Client: The target is a DUF2513 domain-containing protein from Hyphomicrobiales, or possibly one domain of it: MKRDMDLIRLLLLEIEEKHDGTGRAVNVQVDGRPRDEVTEHLFMLAEAGLIEGRDASHLQGRNFLVLRMTWNGHEFLDGIRDPKIWAETKEGAKKVGAFSLDVFSAIAKGIVKKKIADLSGVEIDL

The starting design is an 82-residue minibinder: HPPPLMSLLNRADHAFIRRLKAKGFPDITPREARRRSPRIRAEAERYLRRRGGLSPEDIELIVAIIVAEGENLAEDRRKAAA

Predicted structure:
Amino acid sequence: MKRDMDLIRLLLLEIEEKHDGTGRAVNVQVDGRPRDEVTEHLFMLAEAGLIEGRDASHLQGRNFLVLRMTWNGHEFLDGIRDPKIWAETKEGAKKVGAFSLDVFSAIAKGIVKKKIADLSGVEIDL
Amino acid sequence: HPPPLMSLLNRADHAFIRRLKAKGFPDITPREARRRSPRIRAEAERYLRRRGGLSPEDIELIVAIIVAEGENLAEDRRKAAA
């Protein structure tokens, strides 16, 4: 199954929204996406260290029980949370032809760094 | 690396869970499924505690799986009916 970076972002947003601080597991679903696709991306997010959870697979299919987002998961999401930064990050990844988590994170950080430099230059002229 | 949570359950446990999900989440809306979830959660928890051999933490996680799967079933039926 091919990684879908839009789905990865949507899953992290959903986990953040549904986590209520009680320590209860999060039932994560995304409208318009098959459960198998969501489940496999949750396994991938856990393998990447962005979420924590438990393997909930049984005879009738694979399943993953989400408990929380990790520190690294929060940092990754915060880098791409803004829809404008996300759109620009996707365009940058498309231009370089690379679509890994590391590439997306690096591009997003570069966009933010450039925006900070532009704002700092304006503030300095005051 | 811990084993899958559902591997802790035997055939009788799985049969009970299958019946519980069918009884607890019939052909209903996702909103109604969420309303019923606390009752189904309590019934699953009672069964797993009486069954024995499971830690309180594992029981809580298994119950969460049961409820989530039941709610997902209701959502699937809603989409199929649309």

How does it sit?

Consultant: All structures and outcomes here come from computation, not experiment. The binder's opening loop lies along target residues Arg54 to His58, with a backbone hydrogen bond from binder Leu5 to target Asp55. On its third helix, Leu61 and Ile65 cover target Leu65, Glu69 and Asn72 form hydrogen bonds, and Asp76 makes a salt bridge with target Arg35.

Client: In the first trial, does arginine in place of binder Glu75 make a stronger or weaker binder?

Consultant: Weaker, by prediction. Glu75, on the third helix, sits near the similarly charged target Asp31, so a positive side chain looks attractive. Yet the variant has no reliable pose, and the contacts don't explain the loss.

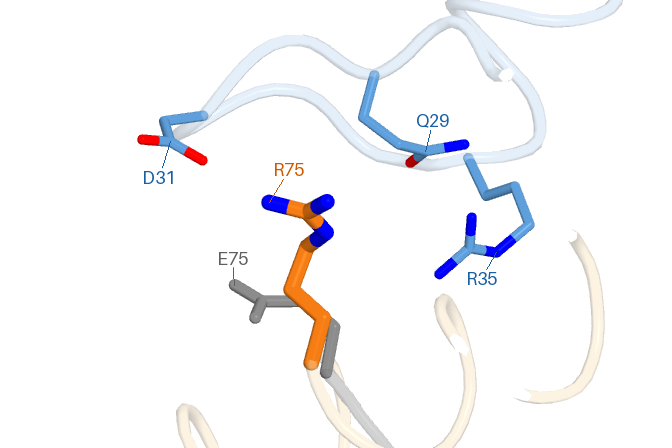
Arginine in place of Glu75 near target Gln29, Asp31 and Arg35, with the old side chain gray, the new orange and target residues blue. Throughout, dashed lines are the polar contacts of just the one model drawn; the text counts only contacts that most of the models share.

Client: How would methionine in place of Ile65, aspartate in place of Glu75 and glutamate in place of Asp76 change the interaction?

Consultant: They are predicted to weaken it. Ile65 rests against target Ala56 and Leu65, and the new contacts are uncertain. Both acids keep their charge, so altered reach or packing may be responsible.

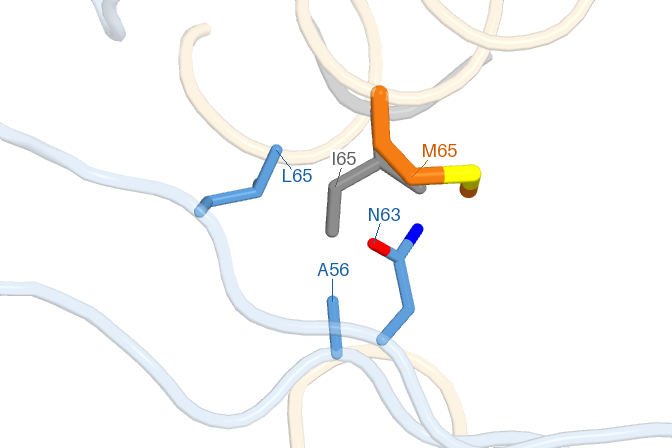
Methionine in place of Ile65, with target Ala56, Asn63 and Leu65.

Client: How does binding shift with threonine in place of Met6, serine in place of Leu61 and arginine in place of Ile65?

Consultant: Predicted binding shifts sharply downward, with no dependable placement. Met6 normally lies across target Ala56, Ser57 and His58, while the other two cover target Leu65. Making all three polar probably strips away useful hydrophobic packing.

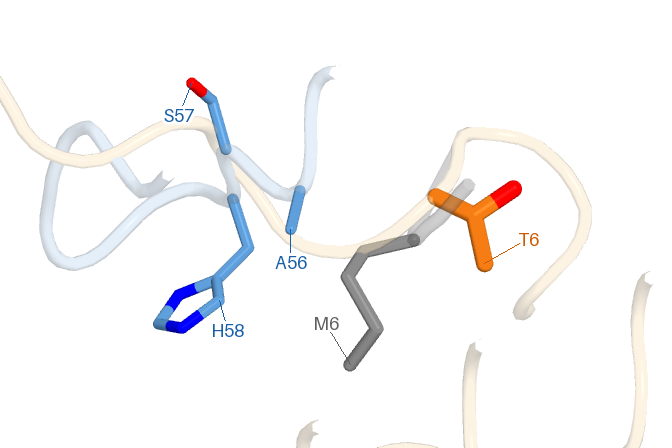
Threonine in place of Met6, overlaid on the earlier pose beside target Ala56, Ser57 and His58.

Client: Classify arginine in place of Pro4, isoleucine in place of Met6 and tyrosine in place of Arg41: enhancing, neutral or detrimental?

Consultant: Strongly detrimental, as modelled. Pro4 touches target Asp55, and second-helix Arg41 lies near target Arg24. Any relief from separating those positive charges may be outweighed by disturbing the loop, though no clear pose emerges.

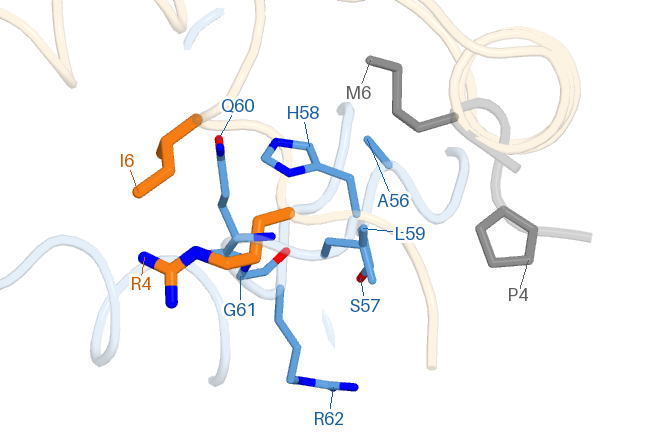
Isoleucine in place of Met6 and arginine in place of Pro4, overlaid on the earlier pose along target Ala56 to Arg62.

Client: Is the binder stronger or weaker with glutamate in place of Leu5, tryptophan in place of Met6 and threonine in place of Asn72?

Consultant: Much weaker, the prediction says, and its position is unresolved. Leu5 leans on target Arg54, and Asn72 hydrogen-bonds to target Asn27 and Arg35. Loop and helix contacts are both at stake, so no single replacement takes the blame.

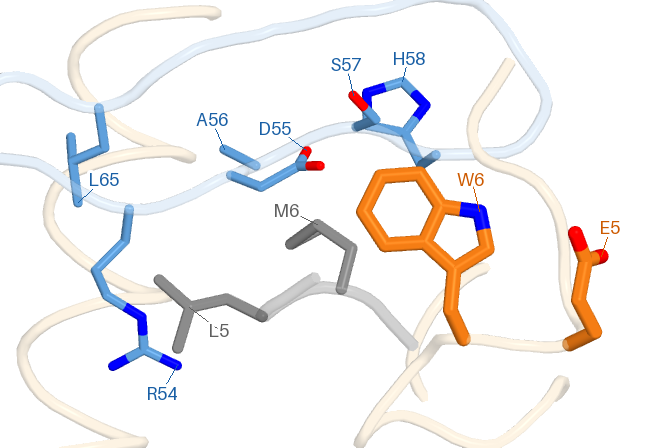
Tryptophan in place of Met6 and glutamate in place of Leu5, overlaid on the earlier pose along target Arg54 to His58.

Client: What would aspartate in place of both Pro3 and Leu5, plus tyrosine in place of Asp76, do to the interaction?

Consultant: They are expected to weaken it greatly. Acids near target Arg54 might seem suitable, but no trustworthy pose supports a pairing. Losing leucine's packing and the salt bridge to target Arg35 could both matter.

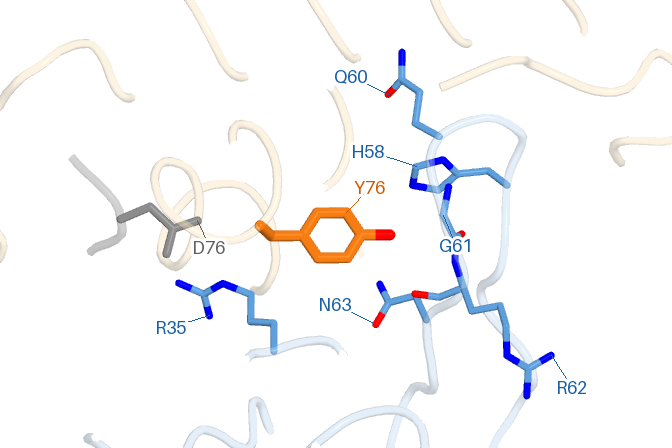
Tyrosine in place of Asp76, overlaid on the earlier pose with target residues including Arg35, His58 and Asn63.

Client: Does binding shift with tyrosine in place of Asn72 alone?

Consultant: It shifts far downward in the prediction. Asparagine's compact amide fits among target Asn27, Gln29 and Arg35. A bulky ring probably cannot reproduce its hydrogen bonds, although tyrosine's placement is uncertain.

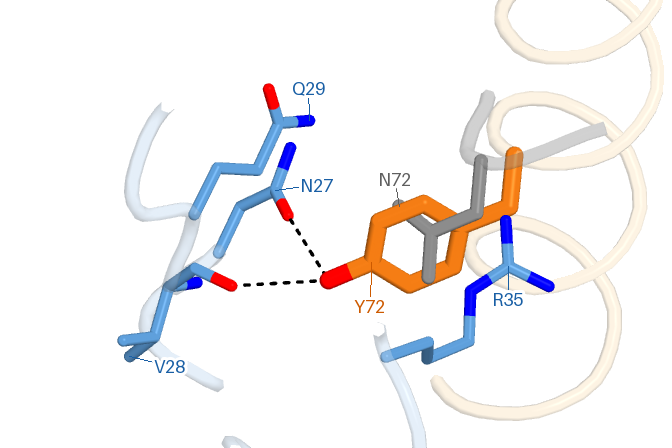
Tyrosine in place of Asn72, with target Asn27, Val28, Gln29 and Arg35.

Client: How would you classify isoleucine in place of Leu61, serine in place of Asn72 and arginine in place of Glu75?

Consultant: Highly detrimental to computed affinity. Serine may be too short to reach target Asn27 and Arg35, and isoleucine may fit differently against target Leu65. Without a settled pose, both remain guesses.

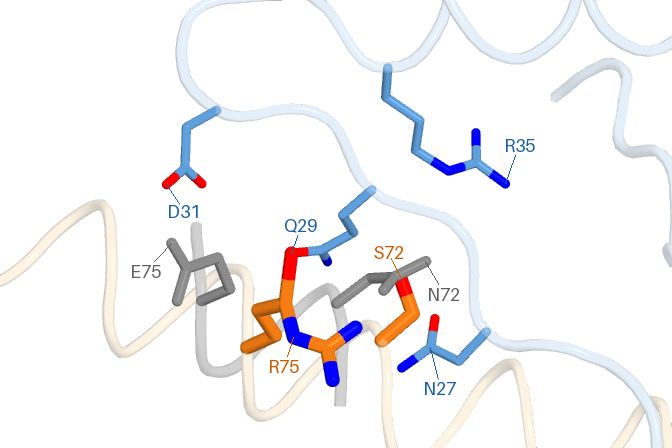
Serine in place of Asn72 and arginine in place of Glu75, with target Asn27, Gln29, Asp31 and Arg35.

Client: Would valine in place of Ile65 give a stronger or weaker binder?

Consultant: Stronger, as predicted, and this becomes the running best. Valine keeps the contacts with target Ala56 and Leu65 using one carbon fewer, while binder Asn72 loses its backbone hydrogen bond to target Arg35. The smaller side chain may seat more comfortably, but the contacts alone don't explain the gain.

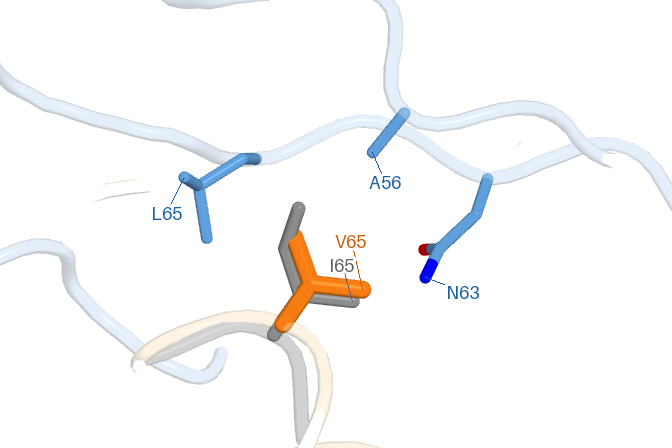
Valine in place of Ile65, with target Ala56, Asn63 and Leu65.

Client: Keeping Val65, how would glutamate in place of Pro30, phenylalanine in place of Ala68 and arginine in place of Glu75 change the interaction?

Consultant: They are predicted to strengthen it greatly, and all three enter the running best. On the third helix, Ala68 reaches only target Asn27, whereas phenylalanine spreads over target Ala25, Val26, Asn27 and Leu65, plausibly burying more nonpolar surface. Arg75 meets target Gln29 and forms a salt bridge with target Asp31. Glu30, on the second helix, only grazes that Gln29. Binder Arg34 and Glu71 also gain hydrogen bonds to target Gln29 and Asn27, respectively.

No replacement earns sole credit. Since Arg75 alone does worse in the starting design, its value appears to depend on its surroundings.

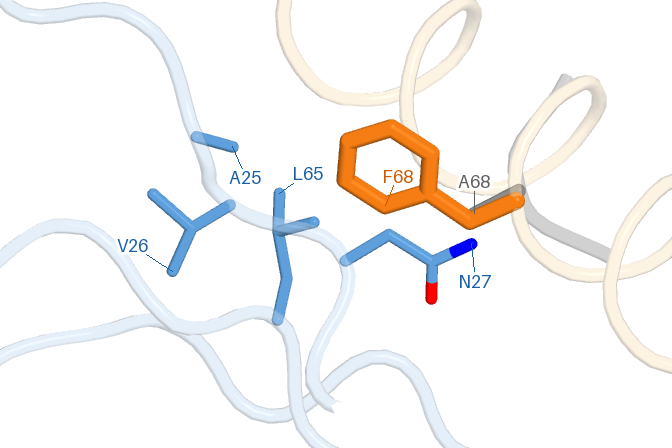
Phenylalanine in place of Ala68, with target Ala25, Val26, Asn27 and Leu65.

Client: From that design, how does binding shift with leucine in place of Ser37?

Consultant: Steeply downward, as computed. This second-helix serine has no lasting target contact, and the variant has no reliable pose, so the contacts offer no explanation.

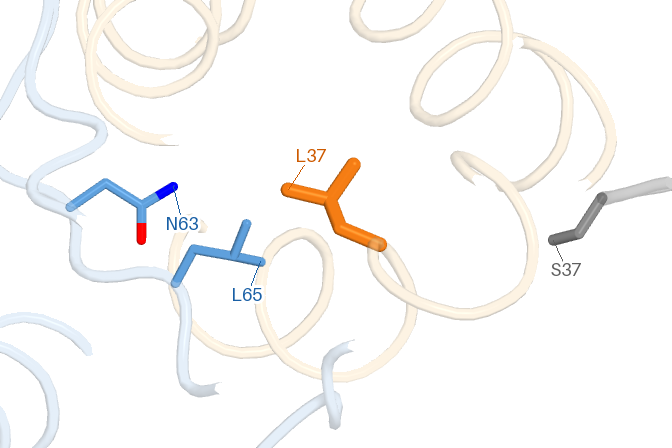
Leucine in place of Ser37, overlaid on the earlier pose with target Asn63 and Leu65.

Client: Is serine in place of Ala12 enhancing, neutral or detrimental?

Consultant: Neutral, by prediction, so alanine stays. Neither residue at this first-helix position steadily touches the target, so the added hydroxyl presumably has little to engage.

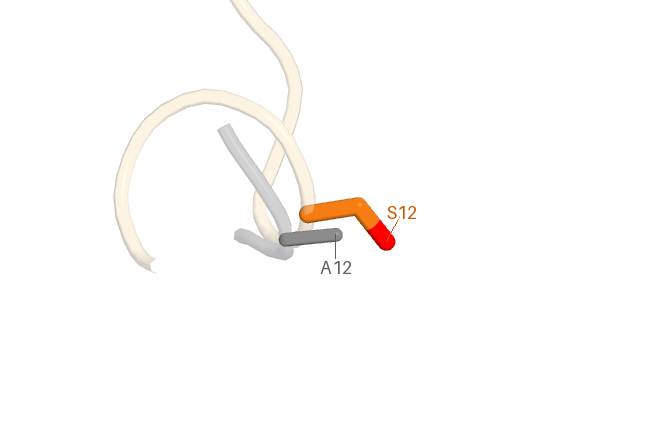
Serine in place of Ala12, with no target residue close enough to draw.

Client: Stronger or weaker with aspartate in place of Ala64?

Consultant: Neither; predicted binding is comparable, and the running best stands. This third-helix alanine just brushes target Ala25 and Leu65. Aspartate contacts them more fully, but putting charge against nonpolar groups may cancel the benefit.

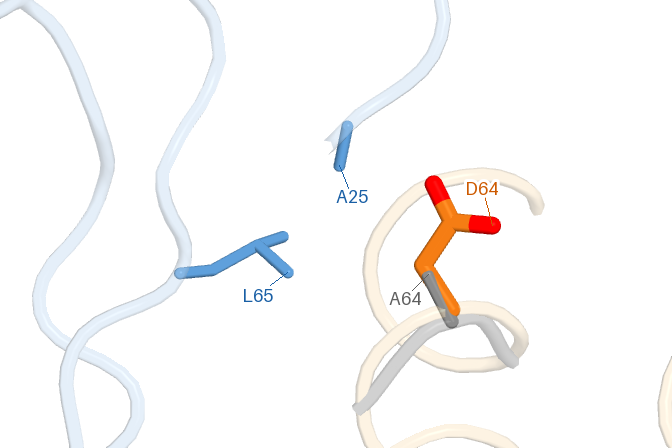
Aspartate in place of Ala64, with target Ala25 and Leu65.

Client: How would histidine in place of Lys79 change the interaction?

Consultant: The prediction is that it likely wouldn't, so lysine remains. Near the third helix's end, histidine gives up lysine's salt bridge to target Asp31, and binder Pro2 loses contact with target Arg54. The bridge may be dispensable because binder Arg75 pairs with the same aspartate.

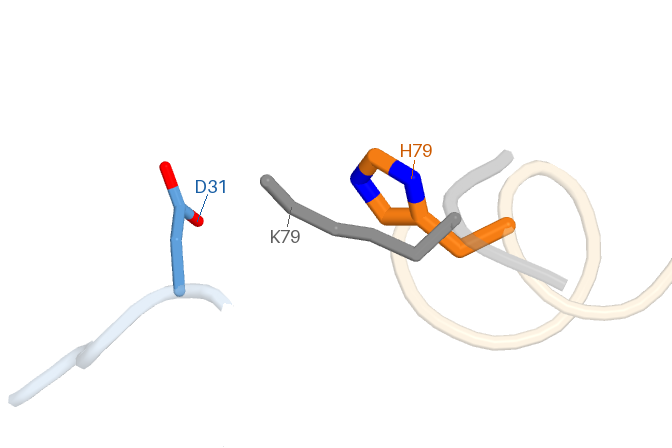
Histidine in place of Lys79, with target Asp31.

Client: How does binding shift, if at all, with leucine in place of Pro4?

Consultant: Modelled binding falls a long way. Proline lies against target Asp55, and its ring restricts the backbone, perhaps aligning binder Leu5 for its hydrogen bond. Leucine lacks that restraint and yields no convincing pose.

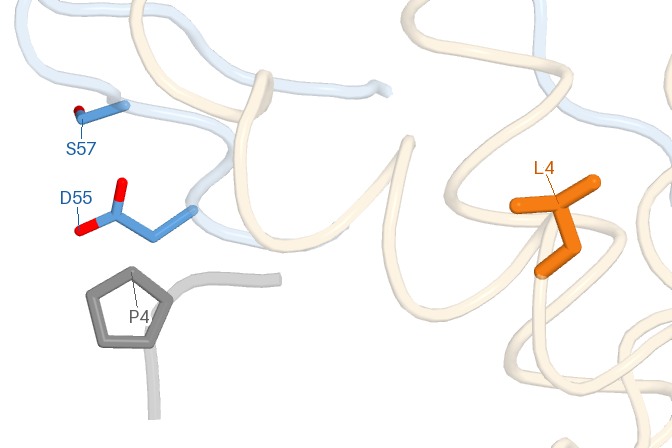
Leucine in place of Pro4, overlaid on the earlier pose with target Asp55 and Ser57.

Client: Classify valine in place of Pro4.

Consultant: Strongly detrimental in the prediction, again without a clear placement. A smaller hydrophobic residue also fails to substitute beside target Asp55, suggesting that proline's geometry is what counts.

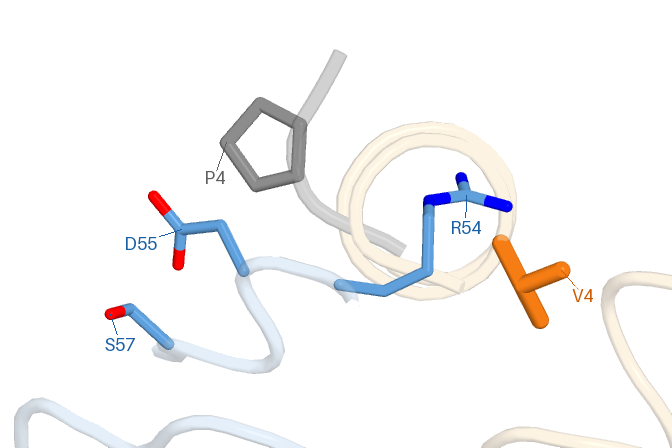
Valine in place of Pro4, overlaid on the earlier pose with target Arg54, Asp55 and Ser57.

Client: Is the result stronger or weaker with glutamate in place of both Arg18 and Arg34, and alanine in place of Pro38?

Consultant: Far weaker, as computed, with the new contacts unresolved. First-helix Arg18 only skims target Gln60, and second-helix Pro38 has no steady partner. Arg34 lies near the like-charged target Lys18 but hydrogen-bonds to target Gln29. Losing that bond may contribute, as may the large swing in charge.

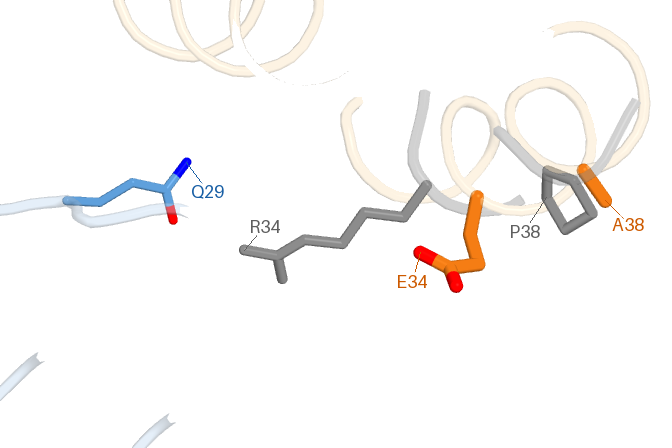
Glutamate in place of Arg34 and alanine in place of Pro38, overlaid on the earlier pose with target Gln29.

Client: What happens to the interaction with tyrosine in place of Val65, isoleucine in place of Phe68 and glutamate in place of Arg75?

Consultant: It is predicted to weaken greatly. Tyrosine gains a hydrogen bond to target His58, but binder Glu69 loses its own. Neither Tyr65 nor Ile68 covers target Leu65, and glutamate cannot keep the salt bridge to target Asp31. Hydrogen bonds to target Gln29 disappear too. The new contacts apparently cannot compensate.

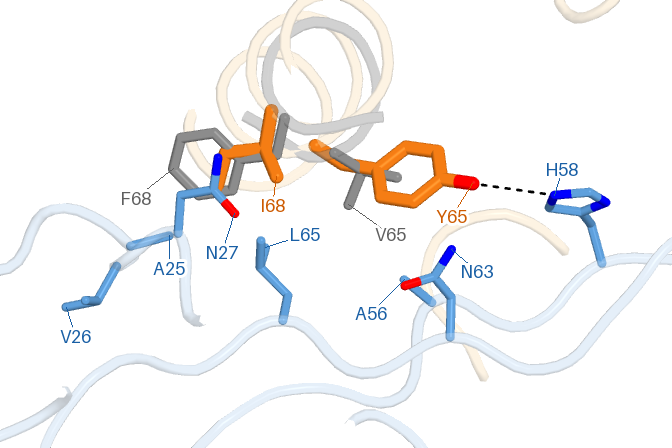
Isoleucine in place of Phe68 and tyrosine in place of Val65, with target residues including Ala25, His58 and Leu65.

Client: How does binding shift with phenylalanine in place of Leu61 and glutamine in place of both Phe68 and Arg75?

Consultant: Predicted binding drops sharply. Phe61 adds contacts with target Arg54 and Ala56, Gln68 hydrogen-bonds to target Asn63 and the target Phe64 backbone, and Gln75 bonds to target Gln29 and Arg35. However, Phe68's broad packing, Arg75's salt bridge and Leu5's backbone bond all vanish from the binder. New hydrogen bonds may repay little, since they displace bonds to water.

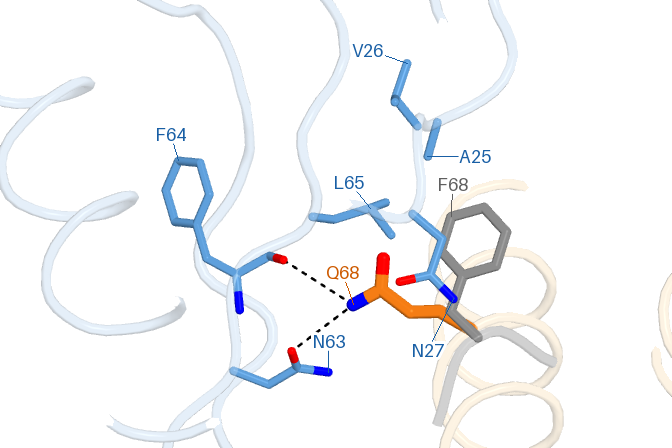
Glutamine in place of Phe68, with target Ala25 to Asn27 and Asn63 to Leu65.

Client: Which design is best overall?

Consultant: The one carrying Glu30, Val65, Phe68 and Arg75, which has a confidently modelled interface and is predicted to bind far better than the start: HPPPLMSLLNRADHAFIRRLKAKGFPDITEREARRRSPRIRAEAERYLRRRGGLSPEDIELIVAVIVFEGENLARDRRKAAA

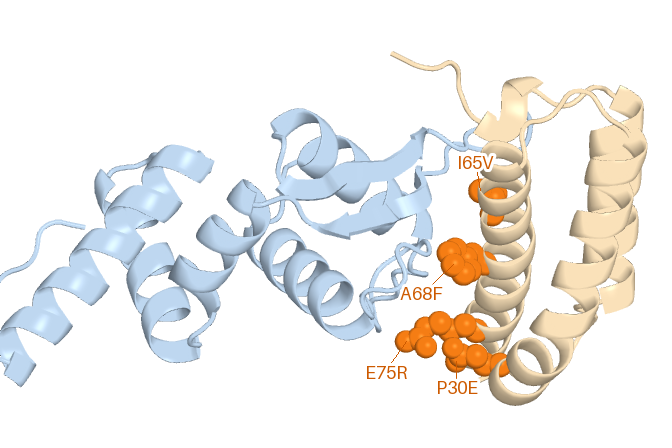
The final complex, with the target pale blue, the binder pale orange and side chains differing from the start as orange spheres.

Client: What does this target want from a binder?

Consultant: The predictions favor a loop that follows target Arg54 to His58, with rigid Pro4, a backbone bond from Leu5 and hydrophobic Met6. On the binder's third helix, they favor nonpolar cover for target Leu65: Leu61, compact Val65 and aromatic Phe68. Polar binder residues complete the interface, with Glu69, Glu71, small Asn72 and second-helix Arg34 supplying hydrogen bonds and Asp76 pairing with target Arg35. Arg75 pairs with target Asp31, though it is favored only alongside the other retained replacements.

They argue against replacing binder Pro4, putting a bulky ring at position 72 or leucine at 37, and trading hydrophobic packing for extra polar contacts.